# Reading a Binder Interface, One Substitution at a Time

The target is the vacuolar H+-transporting two-sector ATPase F subunit from Betaproteobacteria, possibly one domain of it.

Target sequence: MTGPVYIGDEISAAGWRLTGVRVSTPGPGRETEAFASARGRASLVLVSAAVAARIDAAALSTAAGALTPLMLVLPDPQGEVETPGLAGRLRTQLGLEG

Starting binder: DQLRRADYYVLNRARDYVDPKVAKALKDAIESGSPKKIRKAHEKLRKAAKKARKKAEKSGDEDAAMELSFLIPLISTLIYMYKQLEKANS

Co-folded model of the target and the binder:
Amino acid sequence: MTGPVYIGDEISAAGWRLTGVRVSTPGPGRETEAFASARGRASLVLVSAAVAARIDAAALSTAAGALTPLMLVLPDPQGEVETPGLAGRLRTQLGLEG
Amino acid sequence: DQLRRADYYVLNRARDYVDPKVAKALKDAIESGSPKKIRKAHEKLRKAAKKARKKAEKSGDEDAAMELSFLIPLISTLIYMYKQLEKANS
Repeated sequence: MTGPVYIGDEISAAGWRLTGVRVSTPGPGRETEAFASARGRASLVLVSAAVAARIDAAALSTAAGALTPLMLVLPDPQGEVETPGLAGRLRTQLGLEG
Repeated sequence: DQLRRADYYVLNRARDYVDPKVAKALKDAIESGSPKKIRKAHEKLRKAAKKARKKAEKSGDEDAAMELSFLIPLISTLIYMYKQLEKANS
């Protein structure tokens, strides 16, 4: 059911909405709940790096291992490696940890 | 392998709109496992997808135009992520 869902900030969400992507902009403390809800209704879940950092690690790990839906953690909009963990998260998405 | 799955997701959605040679190049690049080859193939795919979107818009094919409007920024995101991976490995 369906198409992709984006989870992140309001400004980025506006951009994705223009491409036909459904969006979710959870407030502080609601990130994991929003993520779980999106996973139940999307074929692809796009999650901003900022929101992903605030989602329960167990929930992210479960999603990363699941066949469906596909989860993709999007880099910071600044486009640079701004945190020590960004390369590690990209490696996890590529499956290079194993 | 989430990123590789994203590569196939894009390939499968885009292949109906672009020159089969471009789609094959991405498929071959994914199978090679080379981040650089995959990134370059995505760059070619994005260019082809932009061309296809223009054609769809001119011909009034709104469904194709909307699909391509979603795929193009997704391809751009994958290009960026592969660039970061290449930089982190250098």

Every structure and every effect on binding described here comes from a structure prediction model, not from a laboratory measurement.

## Arginine 13 to lysine

Q: Arg13 sits on the binder's helix 1 and has no steady contact with the target. What does arginine 13 to lysine do to the starting design, the first running best?

A: The substitution is computed to be neutral, so the running best stays as it is. Lys13 has no steady target contact either. One positive charge replaces another away from the interface, which probably explains the small effect.

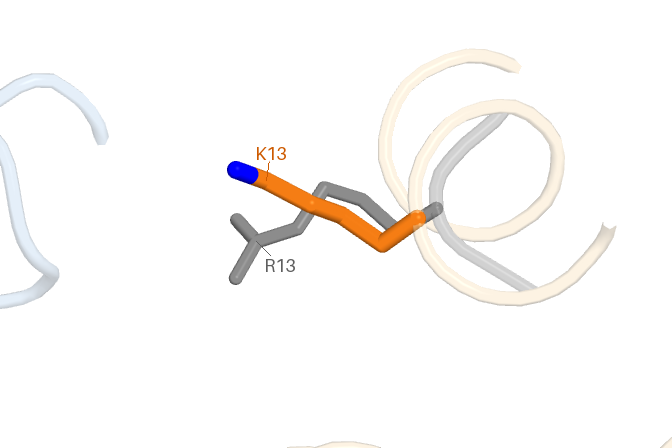
Close-up of arginine 13 to lysine, with the old side chain gray and the new one orange; no target residue is close enough to be drawn. In every panel, a dashed line is a polar contact in that particular model; a bond that most other predictions lack is treated as absent in the text.

## Threonine 77 to phenylalanine

Q: Thr77, on the binder's helix 4, only grazes target Leu74 and Pro75. What happens when threonine 77 to phenylalanine puts a large aromatic ring there?

A: This mutant is computed to be unfavorable, and the running best is unchanged. The model gives no reliable placement for Phe77, so there are no new contacts to read. The ring may be too bulky for the space available in this version of the binder.

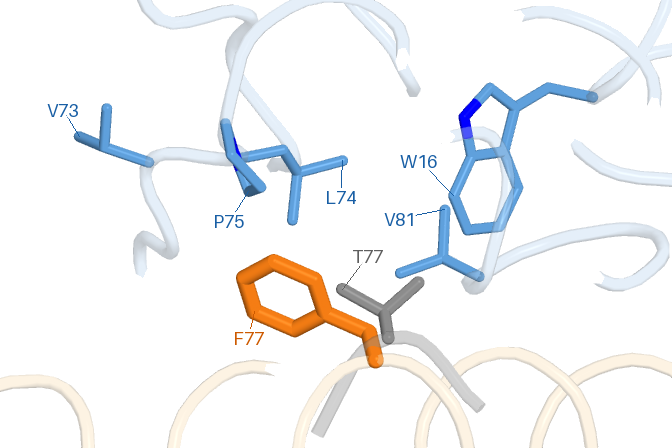
Close-up of threonine 77 to phenylalanine, with target residues Trp16, Val73, Leu74, Pro75 and Val81 drawn.

## Glutamine 2 to methionine

Q: Gln2, near the start of helix 1, uses its side chain to hydrogen-bond to the backbone of target Met71. How does the binder fare with glutamine 2 to methionine?

A: It is computed to be strongly unfavorable, and the running best stands. No dependable pose comes out for the mutant. Methionine is of similar length but cannot make the amide's hydrogen bond, a likely part of the loss.

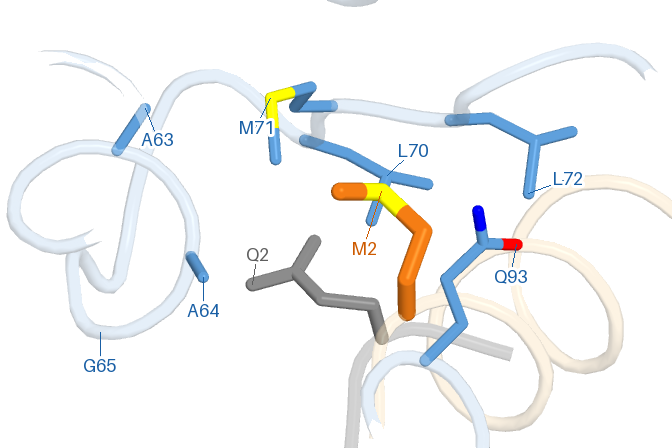
Close-up of glutamine 2 to methionine, the variant laid onto the earlier design's pose, with target residues including Leu70, Met71 and Leu72 drawn.

## Tyrosine 9 to phenylalanine

Q: Tyr9, on helix 1, packs against target Leu44 and Leu70. Tyrosine 9 to phenylalanine removes only the hydroxyl. Does that matter?

A: By the model's account it does: the substitution is computed to be unfavorable and is not carried forward. The predicted pose is too uncertain to show what Phe9 touches. Since the ring remains, the lost polar group is the likeliest culprit, though no listed contact shows its role.

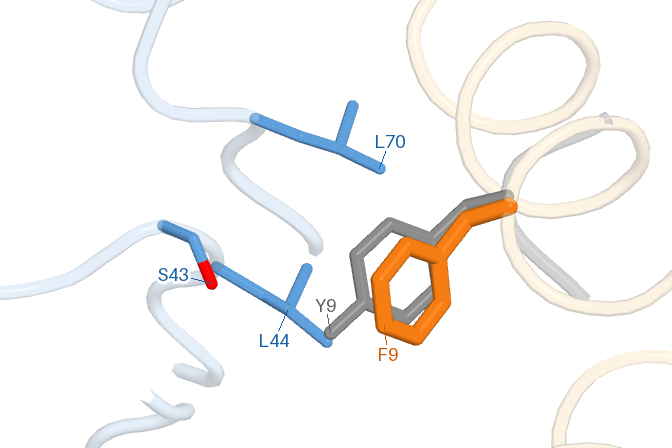
Close-up of tyrosine 9 to phenylalanine, the variant laid onto the earlier design's pose, with target residues Ser43, Leu44 and Leu70 drawn.

## Glutamine 2 to glutamate, with serine 69 to glycine

Q: Two substitutions arrive together. Glutamine 2 to glutamate alters the residue that hydrogen-bonds to the backbone of target Met71; serine 69 to glycine, on helix 4, trims a side chain that lightly touches target Thr19. What is the joint effect?

A: The pair is computed to be unfavorable, and the running best remains. Neither new residue is placed with confidence. Glutamate keeps the size of glutamine but adds a negative charge, which may not suit this spot; the glycine could equally be to blame, as nothing separates the two.

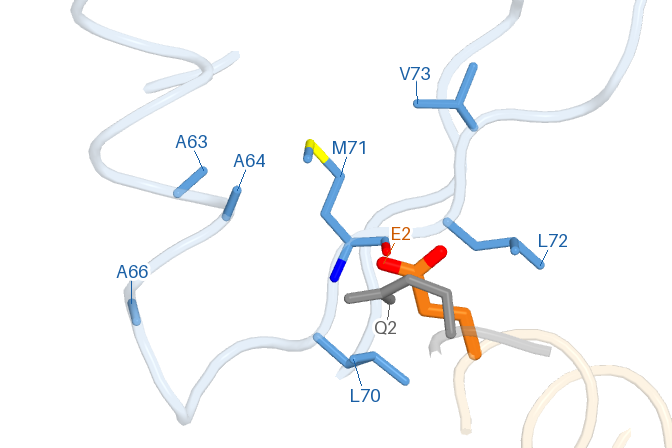
Close-up of glutamine 2 to glutamate, with target residues including Leu70, Met71, Leu72 and Val73 drawn.

## Glutamine 2 to leucine

Q: Gln2 still hydrogen-bonds to the backbone of target Met71 in the running best. What if glutamine 2 to leucine makes the position purely greasy?

A: Computed to be strongly unfavorable, this mutant is set aside too. Again the model offers no trustworthy pose. Like methionine, leucine cannot replace the amide's hydrogen bond, which fits the large predicted loss.

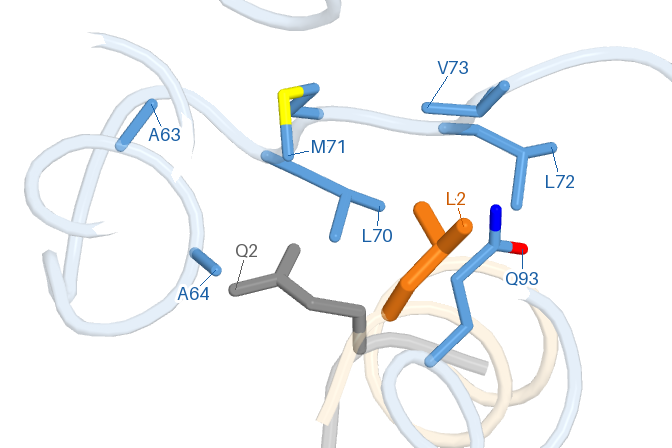
Close-up of glutamine 2 to leucine, the variant laid onto the earlier design's pose, with target residues including Leu70, Met71 and Val73 drawn.

## Proline 73 to leucine

Q: Pro73 lies within helix 4 and packs on target Trp16. What does proline 73 to leucine change?

A: The substitution is computed to be strongly favorable, and the mutant becomes the running best. Leu73 packs on target Trp16 and Thr19. The pose shifts: Gln2 now hydrogen-bonds to the backbone of target Val73, and binder Leu74 reaches Trp16, while Met81 gives up target Leu72. Leucine is a larger hydrophobic side chain and suits a helix better than proline, both plausible reasons for the gain.

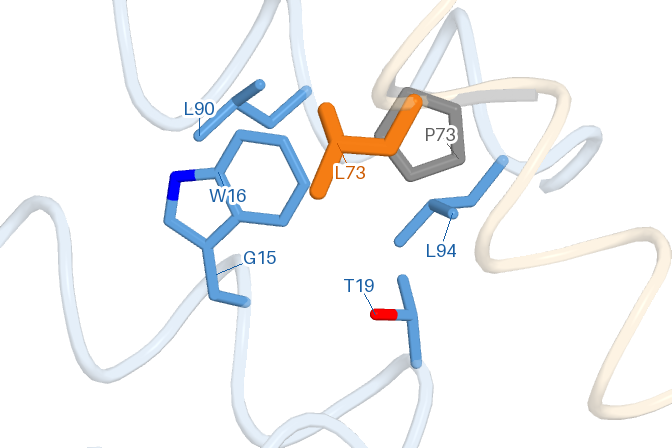
Close-up of proline 73 to leucine, the old binder laid onto the new pose, with target residues Gly15, Trp16, Thr19, Leu90 and Leu94 drawn.

## Phenylalanine 70 to proline, with arginine 46 to glutamine

Q: In the running best, now carrying Leu73, Phe70 on helix 4 packs on target Pro4, Trp16 and Val21. Arg46, on helix 3, has no steady target contact. What follows from phenylalanine 70 to proline together with arginine 46 to glutamine?

A: Together they are computed to be strongly unfavorable, so the running best holds. Neither residue gets a confident placement. Proline removes the aromatic ring and tends to disrupt helices, so it is the likelier cause, although the two are never separated.

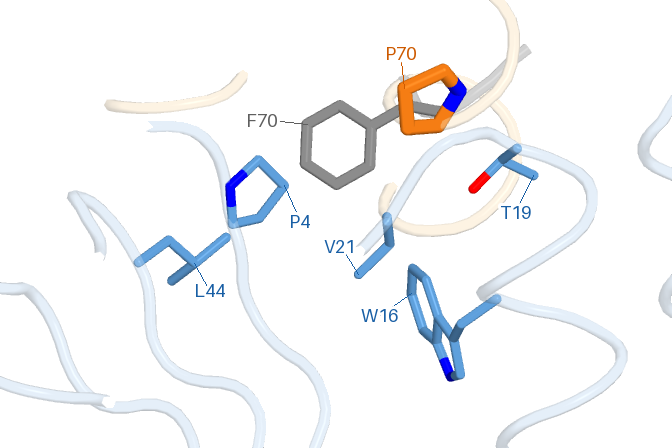
Close-up of phenylalanine 70 to proline, the variant laid onto the earlier design's pose, with target residues Pro4, Trp16, Thr19, Val21 and Leu44 drawn.

## Phenylalanine 70 to tyrosine

Q: Phe70 packs on target Pro4, Trp16 and Val21. Phenylalanine 70 to tyrosine keeps the ring and adds a hydroxyl. Is it tolerated?

A: No: it is computed to be strongly unfavorable, and the running best is kept. The model is unsure where Tyr70 goes. An added polar group among mostly hydrophobic neighbors is a reasonable explanation.

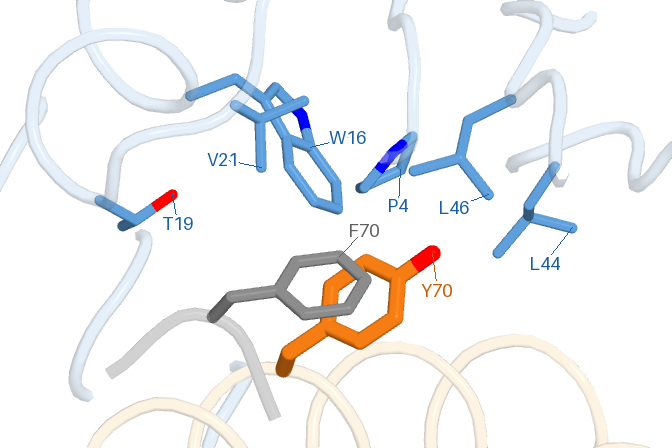
Close-up of phenylalanine 70 to tyrosine, with target residues including Pro4, Trp16, Val21 and Leu44 drawn.

## Tyrosine 9 to tryptophan, with tyrosine 17 to lysine

Q: Tyr9 packs on target Leu44 and Leu70, while Tyr17, further along helix 1, has no steady target contact. How do tyrosine 9 to tryptophan and tyrosine 17 to lysine fare as a pair?

A: The pair is computed to be unfavorable and goes no further. Trp9 packs on the same two leucines, and Lys17 touches nothing steadily. The contacts therefore do not explain the result, and it cannot be assigned to either substitution.

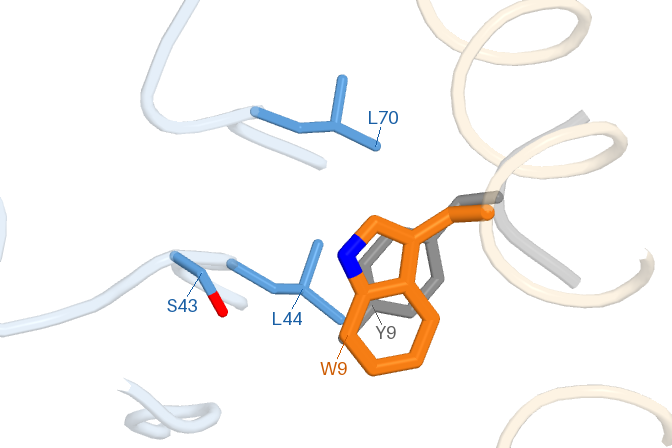
Close-up of tyrosine 9 to tryptophan, with target residues Ser43, Leu44 and Leu70 drawn.

## Tyrosine 9 to methionine

Q: Tyr9 still packs on target Leu44 and Leu70. Can tyrosine 9 to methionine fill the place with a flexible, unringed side chain?

A: The model says not. This substitution is computed to be strongly unfavorable, leaving the running best in place, and Met9 has no reliable pose. Losing both the ring and the hydroxyl probably costs more than losing the hydroxyl alone.

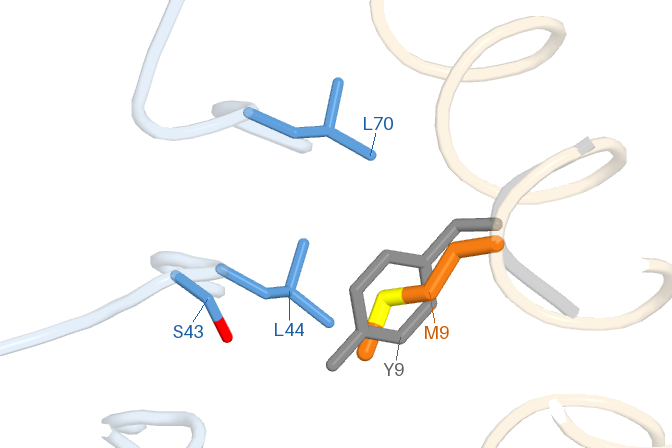
Close-up of tyrosine 9 to methionine, the variant laid onto the earlier design's pose, with target residues Ser43, Leu44 and Leu70 drawn.

## Threonine 77 to phenylalanine, with arginine 13 to lysine

Q: Two earlier substitutions return, now together and beside Leu73. Thr77 lightly touches target Trp16 and Leu74; Arg13 touches nothing steadily. What do threonine 77 to phenylalanine and arginine 13 to lysine do here?

A: The pair is computed to be favorable and becomes the running best. Phe77 packs on target Trp16, Leu74, Pro75 and Leu90, while Lys13 remains without contact. Arg5 gains target Leu67 and Met81 regains Leu72, though binder Leu74 loses Trp16. The new aromatic packing is a likely contributor, perhaps helped by the pose that came with Leu73, but the pair is not taken apart.

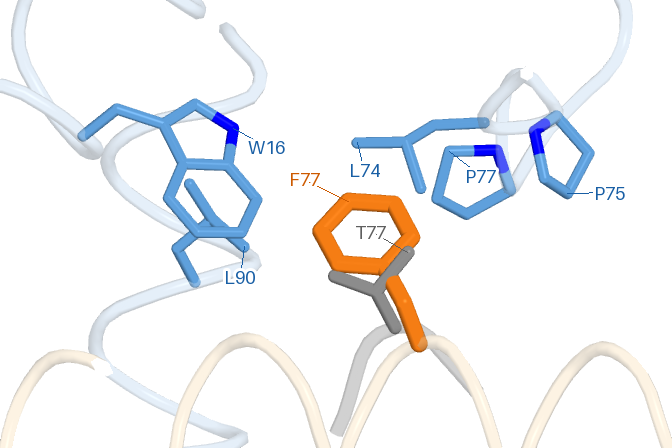
Close-up of threonine 77 to phenylalanine, with target residues Trp16, Leu74, Pro75, Pro77 and Leu90 drawn.

## Tyrosine 82 to threonine

Q: Tyr82, on helix 4, has no steady target contact. Does tyrosine 82 to threonine make any difference?

A: It is computed to be favorable, and the running best now carries Thr82. The new residue has no steady target contact either, so the contacts leave the gain unexplained.

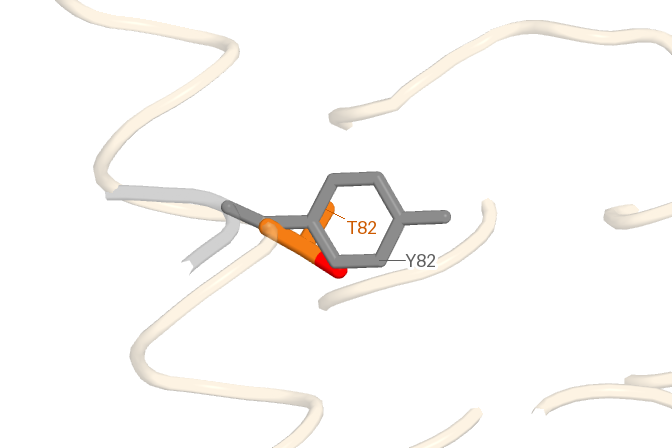
Close-up of tyrosine 82 to threonine; no target residue is close enough to be drawn.

## Tyrosine 9 to leucine

Q: Tyr9 packs on target Leu44 and Leu70, two greasy side chains. Would tyrosine 9 to leucine match them?

A: Matching grease with grease is computed to be strongly unfavorable here, and the running best stays. No confident pose emerges for Leu9. As with methionine, the missing aromatic ring is the probable problem.

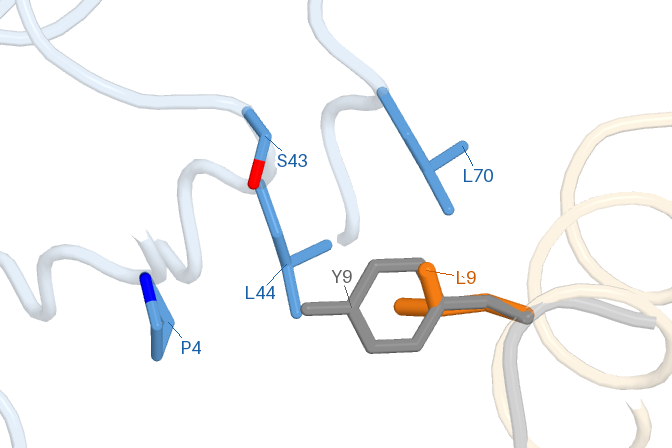
Close-up of tyrosine 9 to leucine, the variant laid onto the earlier design's pose, with target residues Pro4, Ser43, Leu44 and Leu70 drawn.

## Phenylalanine 77 to tryptophan

Q: Phe77 in the running best packs on target Trp16, Leu74 and Pro75. What does phenylalanine 77 to tryptophan, a still larger aromatic, bring?

A: The substitution is computed to be favorable and is carried forward. Trp77 keeps those three contacts and adds target Pro77 and Val81. Nearby, Tyr80 gains Val81 and hydrogen bonds to the backbone of target Asp76 and Pro77. The wider ring system plausibly covers more of this surface.

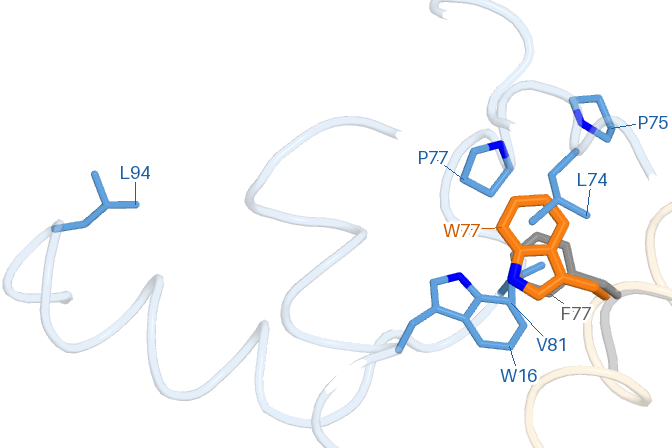
Close-up of phenylalanine 77 to tryptophan, with target residues Trp16, Leu74, Pro75, Pro77, Val81 and Leu94 drawn.

## Tyrosine 9 to isoleucine, with tyrosine 80 to tryptophan

Q: Tyr9 packs on target Leu44 and Leu70. Tyr80, on helix 4, packs on target Pro75, Asp76, Pro77, Glu80 and Val81 and hydrogen-bonds to the backbone of Asp76 and Pro77. What results from tyrosine 9 to isoleucine plus tyrosine 80 to tryptophan?

A: The combination is computed to be strongly unfavorable, so the running best is retained. Neither new side chain is placed reliably. Isoleucine lacks an aromatic ring and tryptophan lacks tyrosine's hydroxyl; either loss could matter, and the pair does not tell them apart.

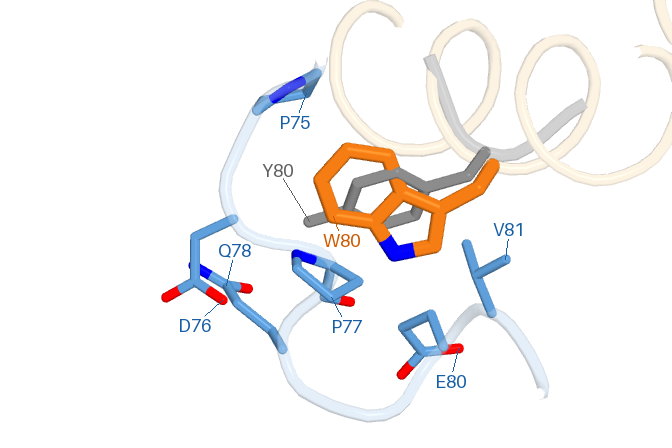
Close-up of tyrosine 80 to tryptophan, the variant laid onto the earlier design's pose, with target residues Pro75, Asp76, Pro77, Gln78, Glu80 and Val81 drawn.

## Tryptophan 77 to isoleucine

Q: Trp77 packs on target Trp16, Leu74, Pro75, Pro77 and Val81. Can tryptophan 77 to isoleucine hold the same ground?

A: It is computed to be strongly unfavorable, and the running best is not replaced. Ile77 keeps only target Trp16 and Leu74. The pose shifts, Leu73 loses Thr19, and Tyr80 loses both backbone hydrogen bonds. A smaller side chain without a ring probably covers too little here.

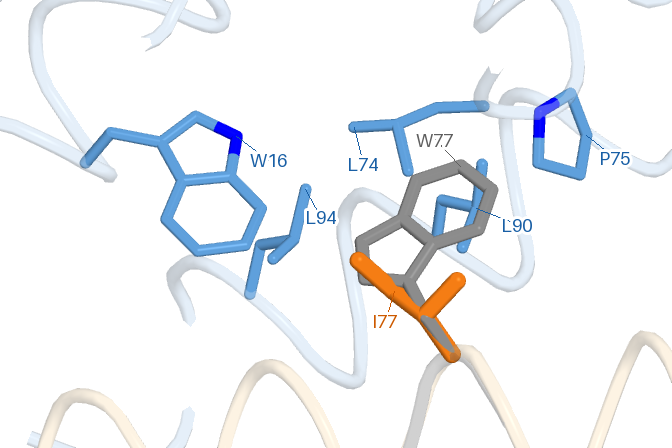
Close-up of tryptophan 77 to isoleucine, the old binder laid onto the new pose, with target residues Trp16, Leu74, Pro75, Leu90 and Leu94 drawn.

## The overall best

The overall best carries Lys13, Leu73, Trp77 and Thr82, and is computed to be strongly favorable relative to the starting design.

Final binder: DQLRRADYYVLNKARDYVDPKVAKALKDAIESGSPKKIRKAHEKLRKAAKKARKKAEKSGDEDAAMELSFLILLISWLIYMTKQLEKANS

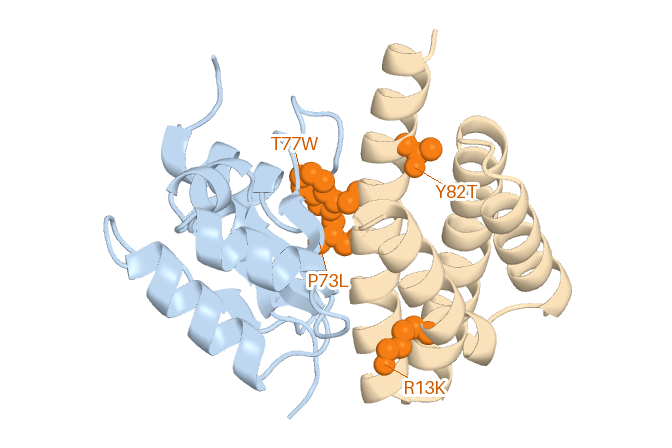
The whole final complex, target pale blue and binder pale orange, with side chains that differ from the start shown as orange spheres.

## What this target wants from a binder

On helix 4, the predictions favor a hydrophobic and aromatic face. Phe70 sits against target Pro4, Trp16, Val21 and Leu44, and adding even a hydroxyl is predicted to cost a great deal. Position 73 favors leucine over proline, against target Trp16, Thr19 and Pro84. Position 77 favors a broad aromatic, best of all tryptophan, but context matters: phenylalanine is predicted to hurt in the starting design and to help, paired with Lys13, once Leu73 is present. Tyr80 is worth keeping for its packing and backbone hydrogen bonds, though its only replacement is tested alongside a change at position 9.

On helix 1, the predictions favor tyrosine at position 9, over target Leu44 and Leu70. Phenylalanine fares worse and unringed side chains much worse, while tryptophan is judged only as part of a pair. Position 2 favors glutamine: methionine and leucine are heavily penalized, and glutamate does poorly in company with Gly69. These changes are tried only on the starting design; in the final model, Gln2 is seen packing on target Met71.

The things to avoid, then, are greasy replacements at position 2, loss of the ring at 9, added polarity at 70 and a small aliphatic at 77. Positions without target contact can still matter, as Thr82 shows, for reasons the contacts do not reveal.